Researcher: The target is mitochondrial Cx9C motif-containing protein 4.

Target sequence: MSDEINETCKPQACAIQNCLMKNGYNESKCSYYIDELYKCCKKFYESNGSSASSVCCPKFNLLQLKLKQRELGQIDANLIDTKHG

Starting nanobody, numbered sequentially along the chain: QVQLVESGGGSVQAGGSLRLSCAASGSVSDLQAMGWFRQAPGKEREGVAALDTDDGSTYYANSVKGRFTVSLDNAKNTVYLQMNSLKPEDTALYYCAASDFKFGLDGGGFRVDYWGQGTQVTVSA

The two are predicted to dock like this:
């Protein structure tokens, strides 16, 4: 039974949770895994449009904020939404 | 941005009760989780209690189940931790915490975007 789009980026999300539990919820020790999730979610929205959803990704506007804060490159929302409609 | 301000810490004898409060301000409408962590001297910070702000579900560390209750007053954007039947091993610095995006809340821990400054709880034998 596959929920691939609904659970896109699930391995990355699980890795963050495991790292945080091991490290006393010190996010600075888990920044690699956090960045990997945000990069995965960036690709998800770039491929599927800003109205898509996955349970493992922040909503589009929140992801944009996180990408900006972590300097991972922002999605062009107008270009993506124009392409996907 | 979200700011968290804790209050209610203090000293109490074993068996006693304390209620911690945490007022949240700023961009609070987008929070997905609020809750409490603690750190005893020489130990890793651990989750204590978490609340899912979407559906109100609560989650607890096994060590506090049945003794601690987390709750949220939406009108005041204030999360509470009612701590009953306190034990000396509950002595710790308690942190209010909140997150814009949750993965899971099992065991009372979650990924945190915003931390409070901490309030000391001391339980004497």

Modeller: All structures and binding outcomes here are computational predictions, and none has been measured.

Researcher: What does V112I+D113E do to the nanobody?

Modeller: It is predicted to impair binding. In the starting CDR3, Val112 grazes the target's Glu27, and Asp113 forms a salt bridge with the target's Lys66. Each mutation adds just one carbon, yet the candidate has no reliable pose to show which matters. The starting design remains the current lead.

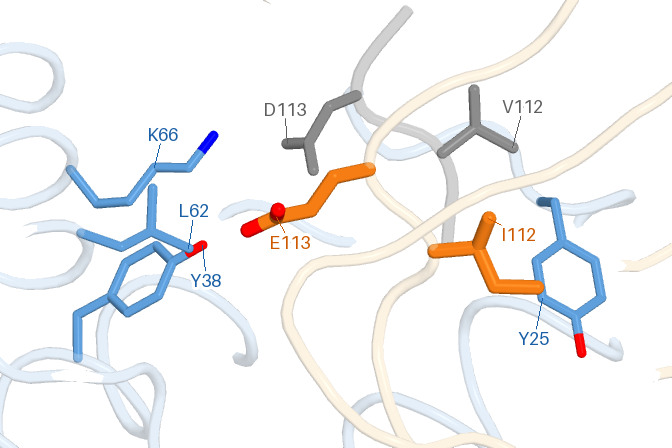
D113E and V112I near the target's Tyr25, Tyr38, Leu62 and Lys66, with old side chains gray, new ones orange and target residues blue. The close-ups each come from a single predicted structure, whose polar contacts are dashed; the text follows the consensus of the predictions, so the two can differ.

Researcher: And D100A+F101G+F103Y, also in CDR3?

Modeller: Predicted binding is impaired, so these are dropped. Asp100 pairs with the target's Lys66, Phe101 rests on its Leu37, Cys56, Cys57 and Pro58, and Phe103 on its Ala13 and Ile16. Removing a charge and a ring plausibly costs contact, but the new pose is too uncertain to tell.

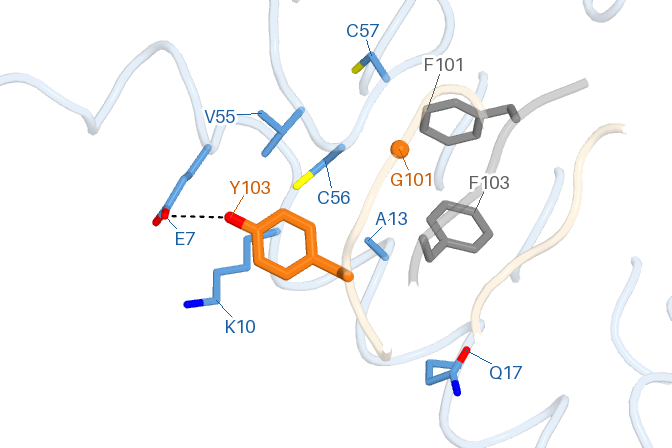
F103Y and F101G with the target's Lys10, Ala13, Gln17, Val55, Cys56 and Cys57.

Researcher: How does F101I+G108L+G109R fare?

Modeller: It is predicted to improve binding greatly and becomes the current lead. The pose shifts. Ile101 keeps the phenylalanine's contacts with target residues Cys56 to Pro58, though not Leu37. Gly109 only brushes the target's Tyr25, whereas Arg109 lies along its Gln17 and Met21, with a backbone hydrogen bond to Gln17. Leu108, like the glycine, finds no lasting partner.

In CDR1, Asp30 gains the target's Leu62, while Gln32 meets its Lys59 and hydrogen-bonds to its Cys57 backbone. The binder's Phe103 leaves Ile16. The broader footprint may explain the gain, but no single mutation can take the credit.

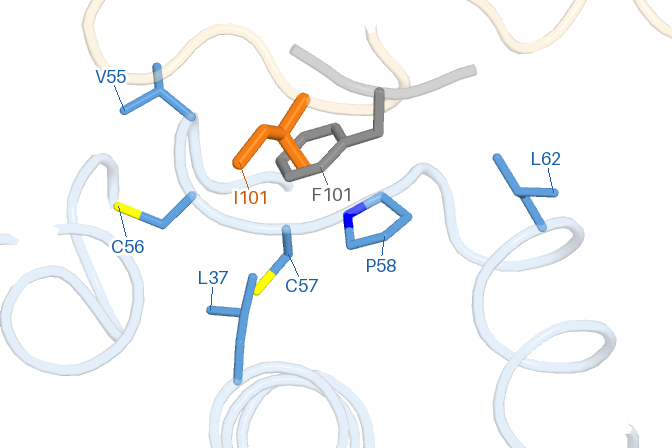
F101I beside the target's Leu37, Val55, Cys56, Cys57, Pro58 and Leu62.

Researcher: What about D113L?

Modeller: This is predicted to improve binding, and it is carried forward. In the shifted pose, Asp113 sits near the target's Glu27, another negative charge. Leucine probably relieves that repulsion, and it rests against the target's Lys66, whose long hydrocarbon stem suits a nonpolar neighbor. The binder's Asp100 trades Leu62 and its Lys66 salt bridge for Pro58 and a hydrogen bond to Tyr38. Ile101 gains the target's Leu37, while Phe103 loses some packing on its Val55.

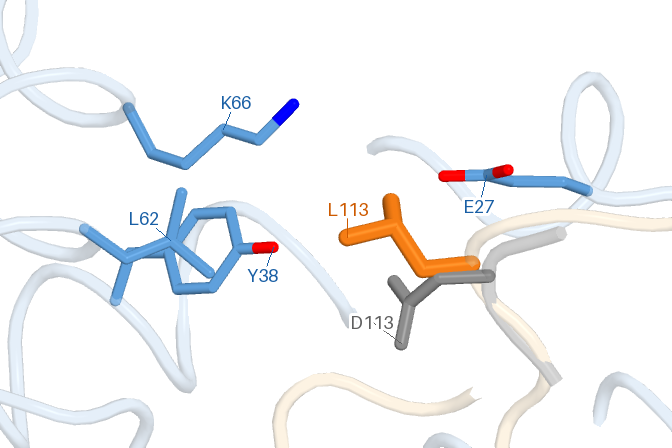
D113L among the target's Glu27, Tyr38, Leu62 and Lys66.

Researcher: What happens with L31Q+L113W?

Modeller: It is predicted to impair binding severely, and the current lead stands. In CDR1, Gln31 stays as peripheral as the leucine, near the target's Lys59. Trp113 lies against the target's Glu27 instead of Lys66. The binder also loses Ile101's contact with Leu37, and both Val112's packing and Phe110's backbone hydrogen bond at Tyr25. The bulky indole may displace CDR3, though the glutamine could contribute.

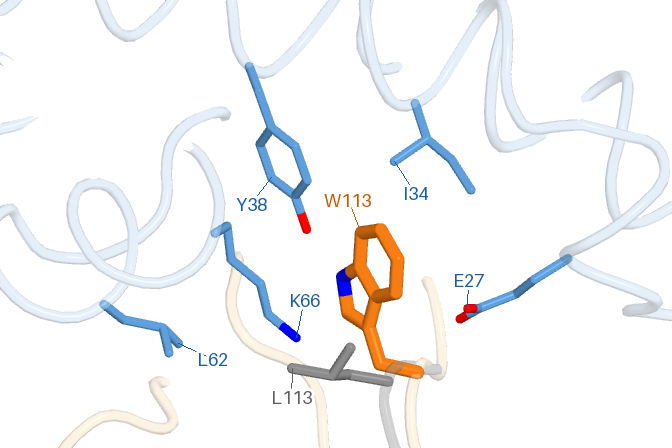
L113W with the target's Glu27, Ile34, Tyr38, Leu62 and Lys66.

Researcher: And F103L alone?

Modeller: Predicted binding is sharply impaired, so phenylalanine stays. Its ring spans the target's helical Lys10, Ala13, Cys14 and Gln17 as well as the loop residue Cys56. Leucine keeps Lys10, Cys56 and the backbone hydrogen bond to Val55, and packs against Val55, but misses the rest of the helix. The Ile101–Leu37 and Phe110–Tyr25 links from binder to target also go. This surface seems to need a broad, flat side chain.

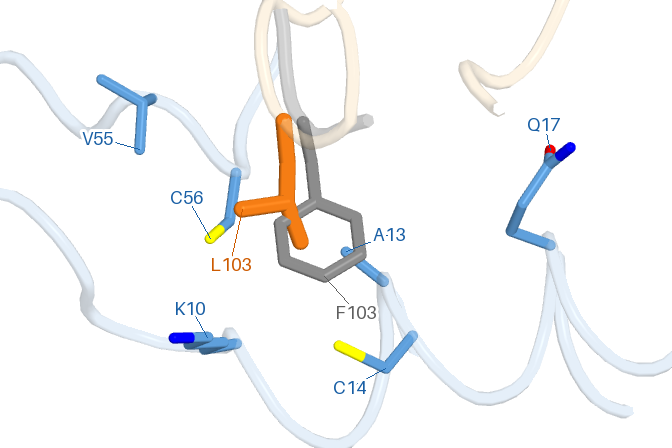
F103L against the target's Lys10, Ala13, Cys14, Gln17, Val55 and Cys56.

Researcher: What comes of Q32F+I101Y+K102V?

Modeller: The combination is predicted to impair binding heavily and is set aside. All three original residues engage one target loop: Gln32 bonds to the Cys57 backbone, Ile101 covers Cys56 to Pro58, and Lys102 pairs backbones with Val55. Phenylalanine cannot supply glutamine's side-chain hydrogen bond, and tyrosine may crowd the site, but without a dependable pose these are guesses.

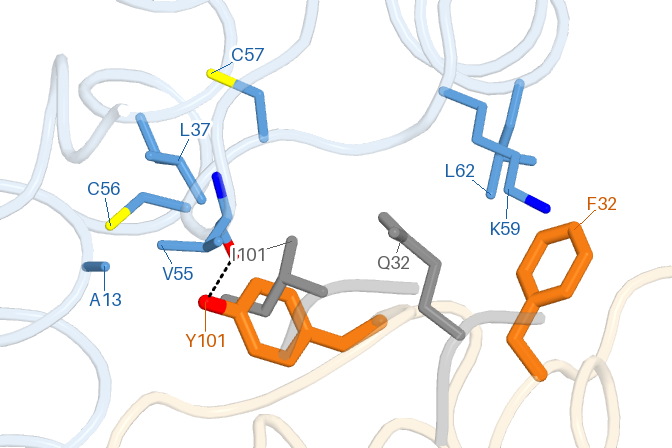
I101Y and Q32F near the target's Ala13, Leu37, Val55, Cys56, Cys57, Lys59 and Leu62.

Researcher: How about V112I by itself?

Modeller: It is predicted to impair binding, so valine is retained. Val112 sits against the target's Tyr25, while isoleucine only skims Tyr25 and Glu27. The binder's Phe110 also loses its backbone hydrogen bond to Tyr25, suggesting that even one extra carbon disturbs this stretch of CDR3.

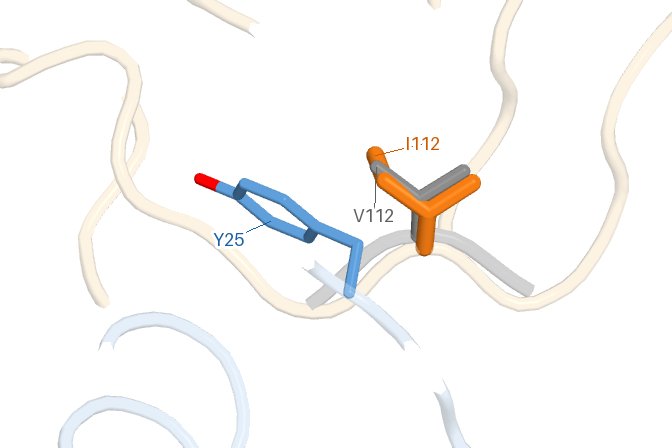
V112I beside the target's Tyr25.

Researcher: What is the outcome for L31I+R111Y?

Modeller: Binding is predicted to be strongly impaired, and neither mutation is kept. In CDR3, Arg111 lays its stem over the target's Ile16, Leu20 and Ile34, while its tip forms a salt bridge with Glu27 and a hydrogen bond with Tyr38. Tyrosine preserves the packing but neither polar link. That is the likelier cause, although Ile31 also loses leucine's faint touch on the target's Lys59, and Ile101 slips off its Leu37.

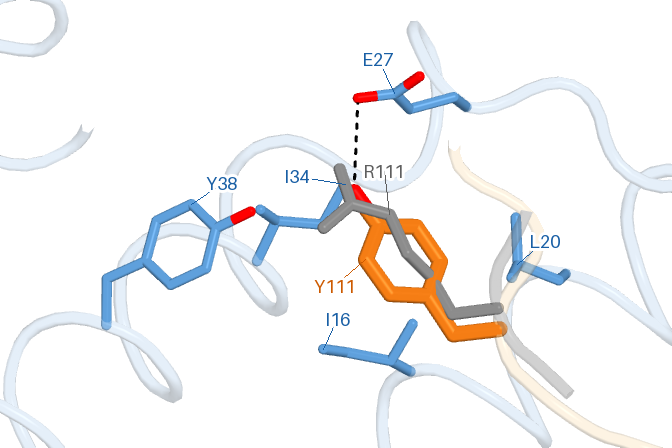
R111Y among the target's Ile16, Leu20, Glu27, Ile34 and Tyr38.

Researcher: And L31F+T53V?

Modeller: This pair is predicted to improve binding and becomes the current lead. Where Leu31 hardly reaches the target's Lys59, Phe31 makes a backbone hydrogen bond to it and packs against the target's Leu62, which the binder's Asp30 relinquishes. An aromatic ring suits leucine better than a carboxylate does. In CDR2, Val53 brushes Lys59, where threonine has no stable contact. The contacts point to Phe31, but its effect is not isolated.

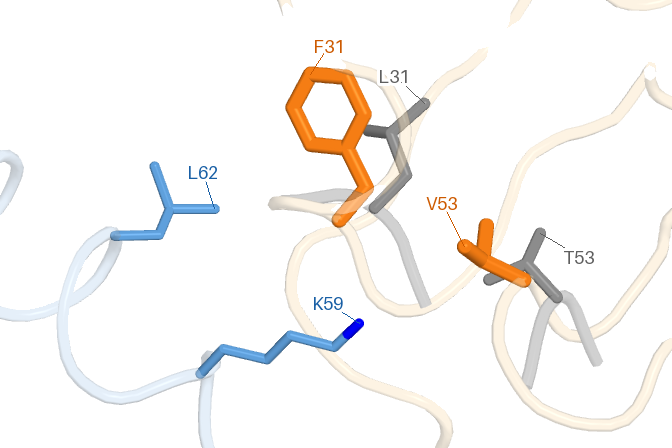
L31F and T53V beside the target's Lys59 and Leu62.

Researcher: What does the neighboring D30G do?

Modeller: It is predicted to impair binding, so Asp30 stays. Both residues merely skim the target's Lys59 and Leu62, but with glycine the binder's Ser29 and Phe31 lose their backbone hydrogen bonds to Lys59. Glycine's flexibility may loosen CDR1, so a residue with little direct contact can still matter.

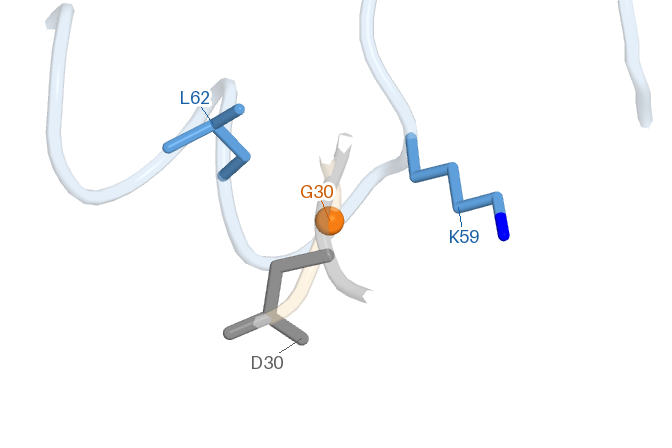
D30G near the target's Lys59 and Leu62.

Researcher: And Y114F, at the end of CDR3?

Modeller: Predicted binding is essentially unchanged, and the current lead keeps its tyrosine. Tyr114 only grazes the target's Lys66, and phenylalanine makes no persistent contact, so the hydroxyl appears to contribute little here.

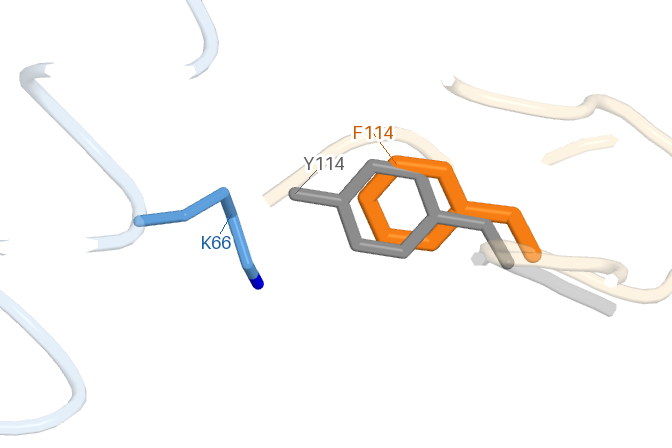
Y114F near the target's Lys66.

Researcher: How does K102L+D106R+L113N compare?

Modeller: It is predicted to impair binding and is not adopted. Leu102 preserves lysine's packing and backbone bond with the target's Val55, and position 106 has no regular partner either way. Asn113 touches the target lightly, as leucine now does, but misses its Leu62. The binder's Arg111 and Tyr114 gain hydrogen bonds to Gln17 and Lys66 respectively, while Phe103 loses Gln17 and Phe110 its bond to Tyr25. These mixed changes single out no mutation.

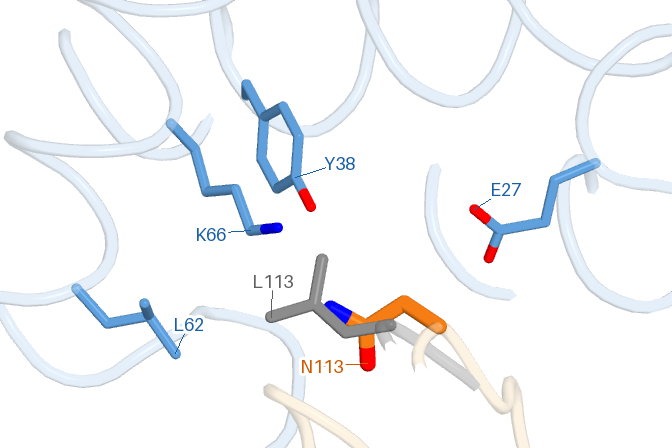
L113N with the target's Glu27, Tyr38, Leu62 and Lys66.

Researcher: What about F103L now that the current lead carries Phe31 and Val53?

Modeller: Again it is predicted to impair binding severely, and it is rejected. Of the target surface under the ring, leucine packs only against Ala13, although the backbone bond to Val55 survives. The binder's Phe110 again loses its bond to Tyr25. Backbone pairing apparently cannot replace the ring's coverage.

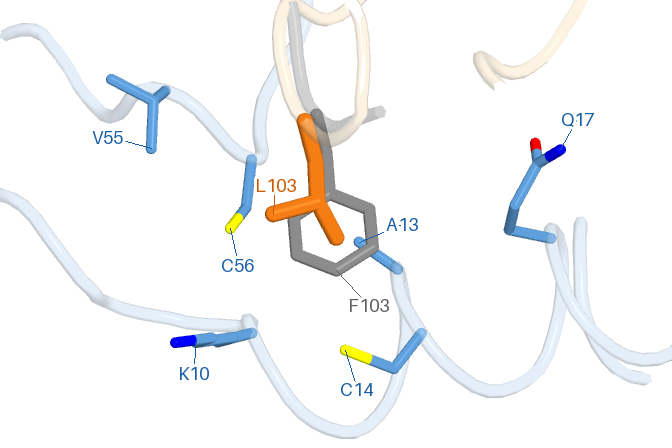
F103L with the target's Lys10, Ala13, Cys14, Gln17, Val55 and Cys56.

Researcher: And V112Y?

Modeller: Predicted binding is greatly impaired, so Val112 remains. Valine now lightly touches the target's Tyr25 and Glu27, while tyrosine settles on nothing. The binder's Tyr114 gains packing and a hydrogen bond at Lys66, but its framework Phe37 leaves Tyr25, Phe103 leaves Gln17, and Arg109 loses its bond to Gln17. As with isoleucine, extra bulk seems to unsettle other contacts.

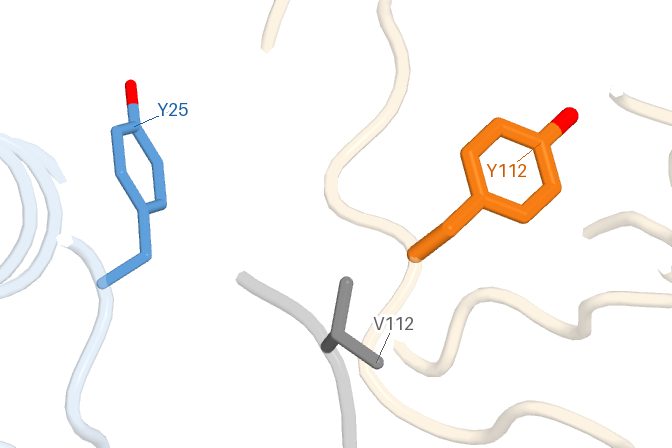
V112Y near the target's Tyr25.

Researcher: What follows from F103L+F110L?

Modeller: The pair is predicted to impair binding and is discarded. Leu103 keeps the target's Lys10, Ala13 and Cys56 but misses Cys14 and Gln17. Leu110 lacks phenylalanine's backbone bond to the target's Tyr25, and the binder's Phe37 and Arg111 lose Tyr25 and Leu20 respectively. The penalty is smaller than for F103L alone, which the contacts do not clearly explain.

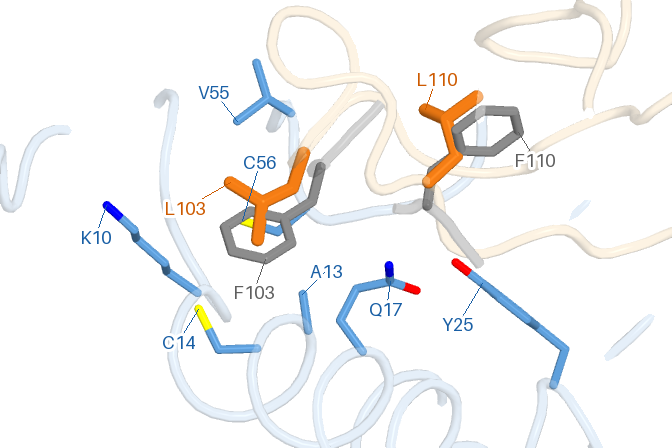
F103L and F110L with the target's Lys10, Ala13, Cys14, Gln17, Tyr25, Val55 and Cys56.

Researcher: How does I101W fare?

Modeller: It is predicted to impair binding by a wide margin, so isoleucine stays. Tryptophan keeps the target's Leu37 and Cys56 but exchanges Cys57 and Pro58 for the helical Ala13 and Ile16, while the binder's Asp100 gains Leu62. The indole may be too large to nestle against the loop, and its new contacts do not seem to compensate.

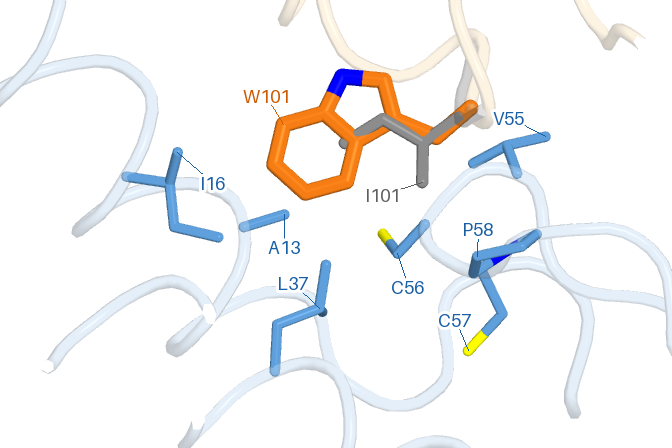
I101W among the target's Ala13, Ile16, Leu37, Val55, Cys56, Cys57 and Pro58.

Researcher: And D100F+I101L+F103R?

Modeller: A large impairment of binding is predicted, and the current lead holds. No trustworthy pose emerges. Phenylalanine cannot reproduce Asp100's hydrogen bond to the target's Tyr38, leucine reshapes the side chain facing its Leu37, and arginine replaces Phe103's ring with a positive charge near its Lys10. Any of these could contribute.

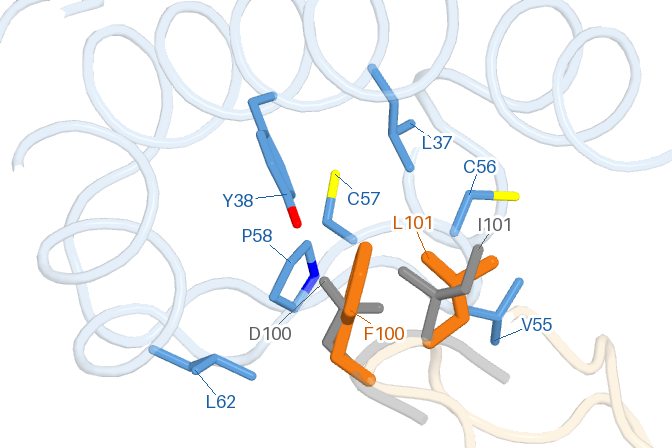
I101L and D100F near the target's Leu37, Tyr38, Val55, Cys56, Cys57, Pro58 and Leu62.

Researcher: What does I101T+K102L+R109N do?

Modeller: It is predicted to impair binding substantially and is not kept. The smaller, more polar Thr101 holds target residues Cys56 to Pro58 but loses Leu37, while Leu102 maintains the Val55 contacts. Asn109 touches the target's Gln17 but lacks arginine's backbone bond to it and its reach to Met21. The binder's Phe110 and Arg111 also lose Tyr25 and Leu20 respectively. The shorter side chains at 101 and 109 are plausible causes, but cannot be separated.

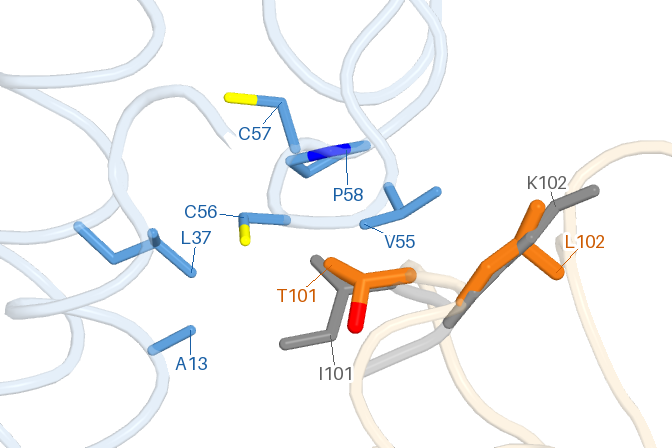
I101T and K102L with the target's Ala13, Leu37, Val55, Cys56, Cys57 and Pro58.

Researcher: Which design is best overall?

Modeller: The one carrying L31F+T53V+F101I+G108L+G109R+D113L. It has a confidently modelled interface and is predicted to bind far better than the start.

Final sequence: QVQLVESGGGSVQAGGSLRLSCAASGSVSDFQAMGWFRQAPGKEREGVAALDVDDGSTYYANSVKGRFTVSLDNAKNTVYLQMNSLKPEDTALYYCAASDIKFGLDGLRFRVLYWGQGTQVTVSA

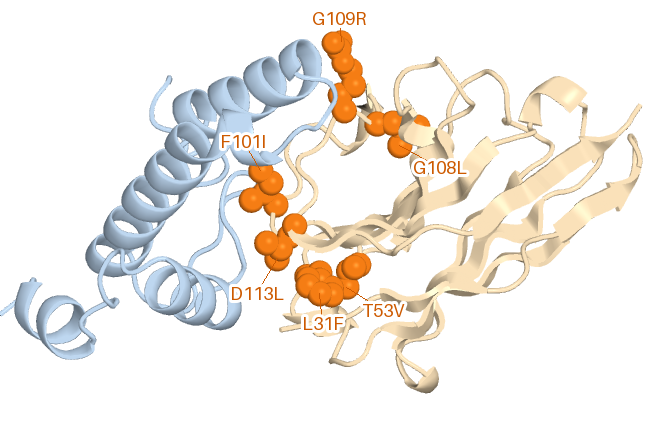
The whole final complex, with the target pale blue, the binder pale orange and side chains that differ from the start as orange spheres.

Researcher: So what does this target want from a binder?

Modeller: The predictions favor a CDR3 that bridges the target's helices and its Val55 to Lys59 loop. That means a compact hydrophobic isoleucine at binder position 101, backbone pairing with Val55 at 102 and 103, and a phenylalanine ring at 103. Arginine suits 111, combining nonpolar packing with polar links to the target's Glu27 and Tyr38. Less directly, the results support arginine at 109 for reaching the target's Met21, and Asp100 for bonding to its Tyr38.

Around that core, the favored binder holds the target's Cys57, Lys59 and Leu62 through Ser29, Phe31 and Gln32, with its Asp54 forming a salt bridge to Lys59. Its Phe37, Trp115 and Phe110 backbone engage the target's Tyr25, and leucine is preferred to aspartate at 113, near the target's Glu27.

The predictions argue against tryptophan at 101, leucine at 103, glycine at 30 and side chains bulkier than valine at 112. They also favor preserving Phe110's backbone bond to the target's Tyr25, which many of the poorer candidates lose.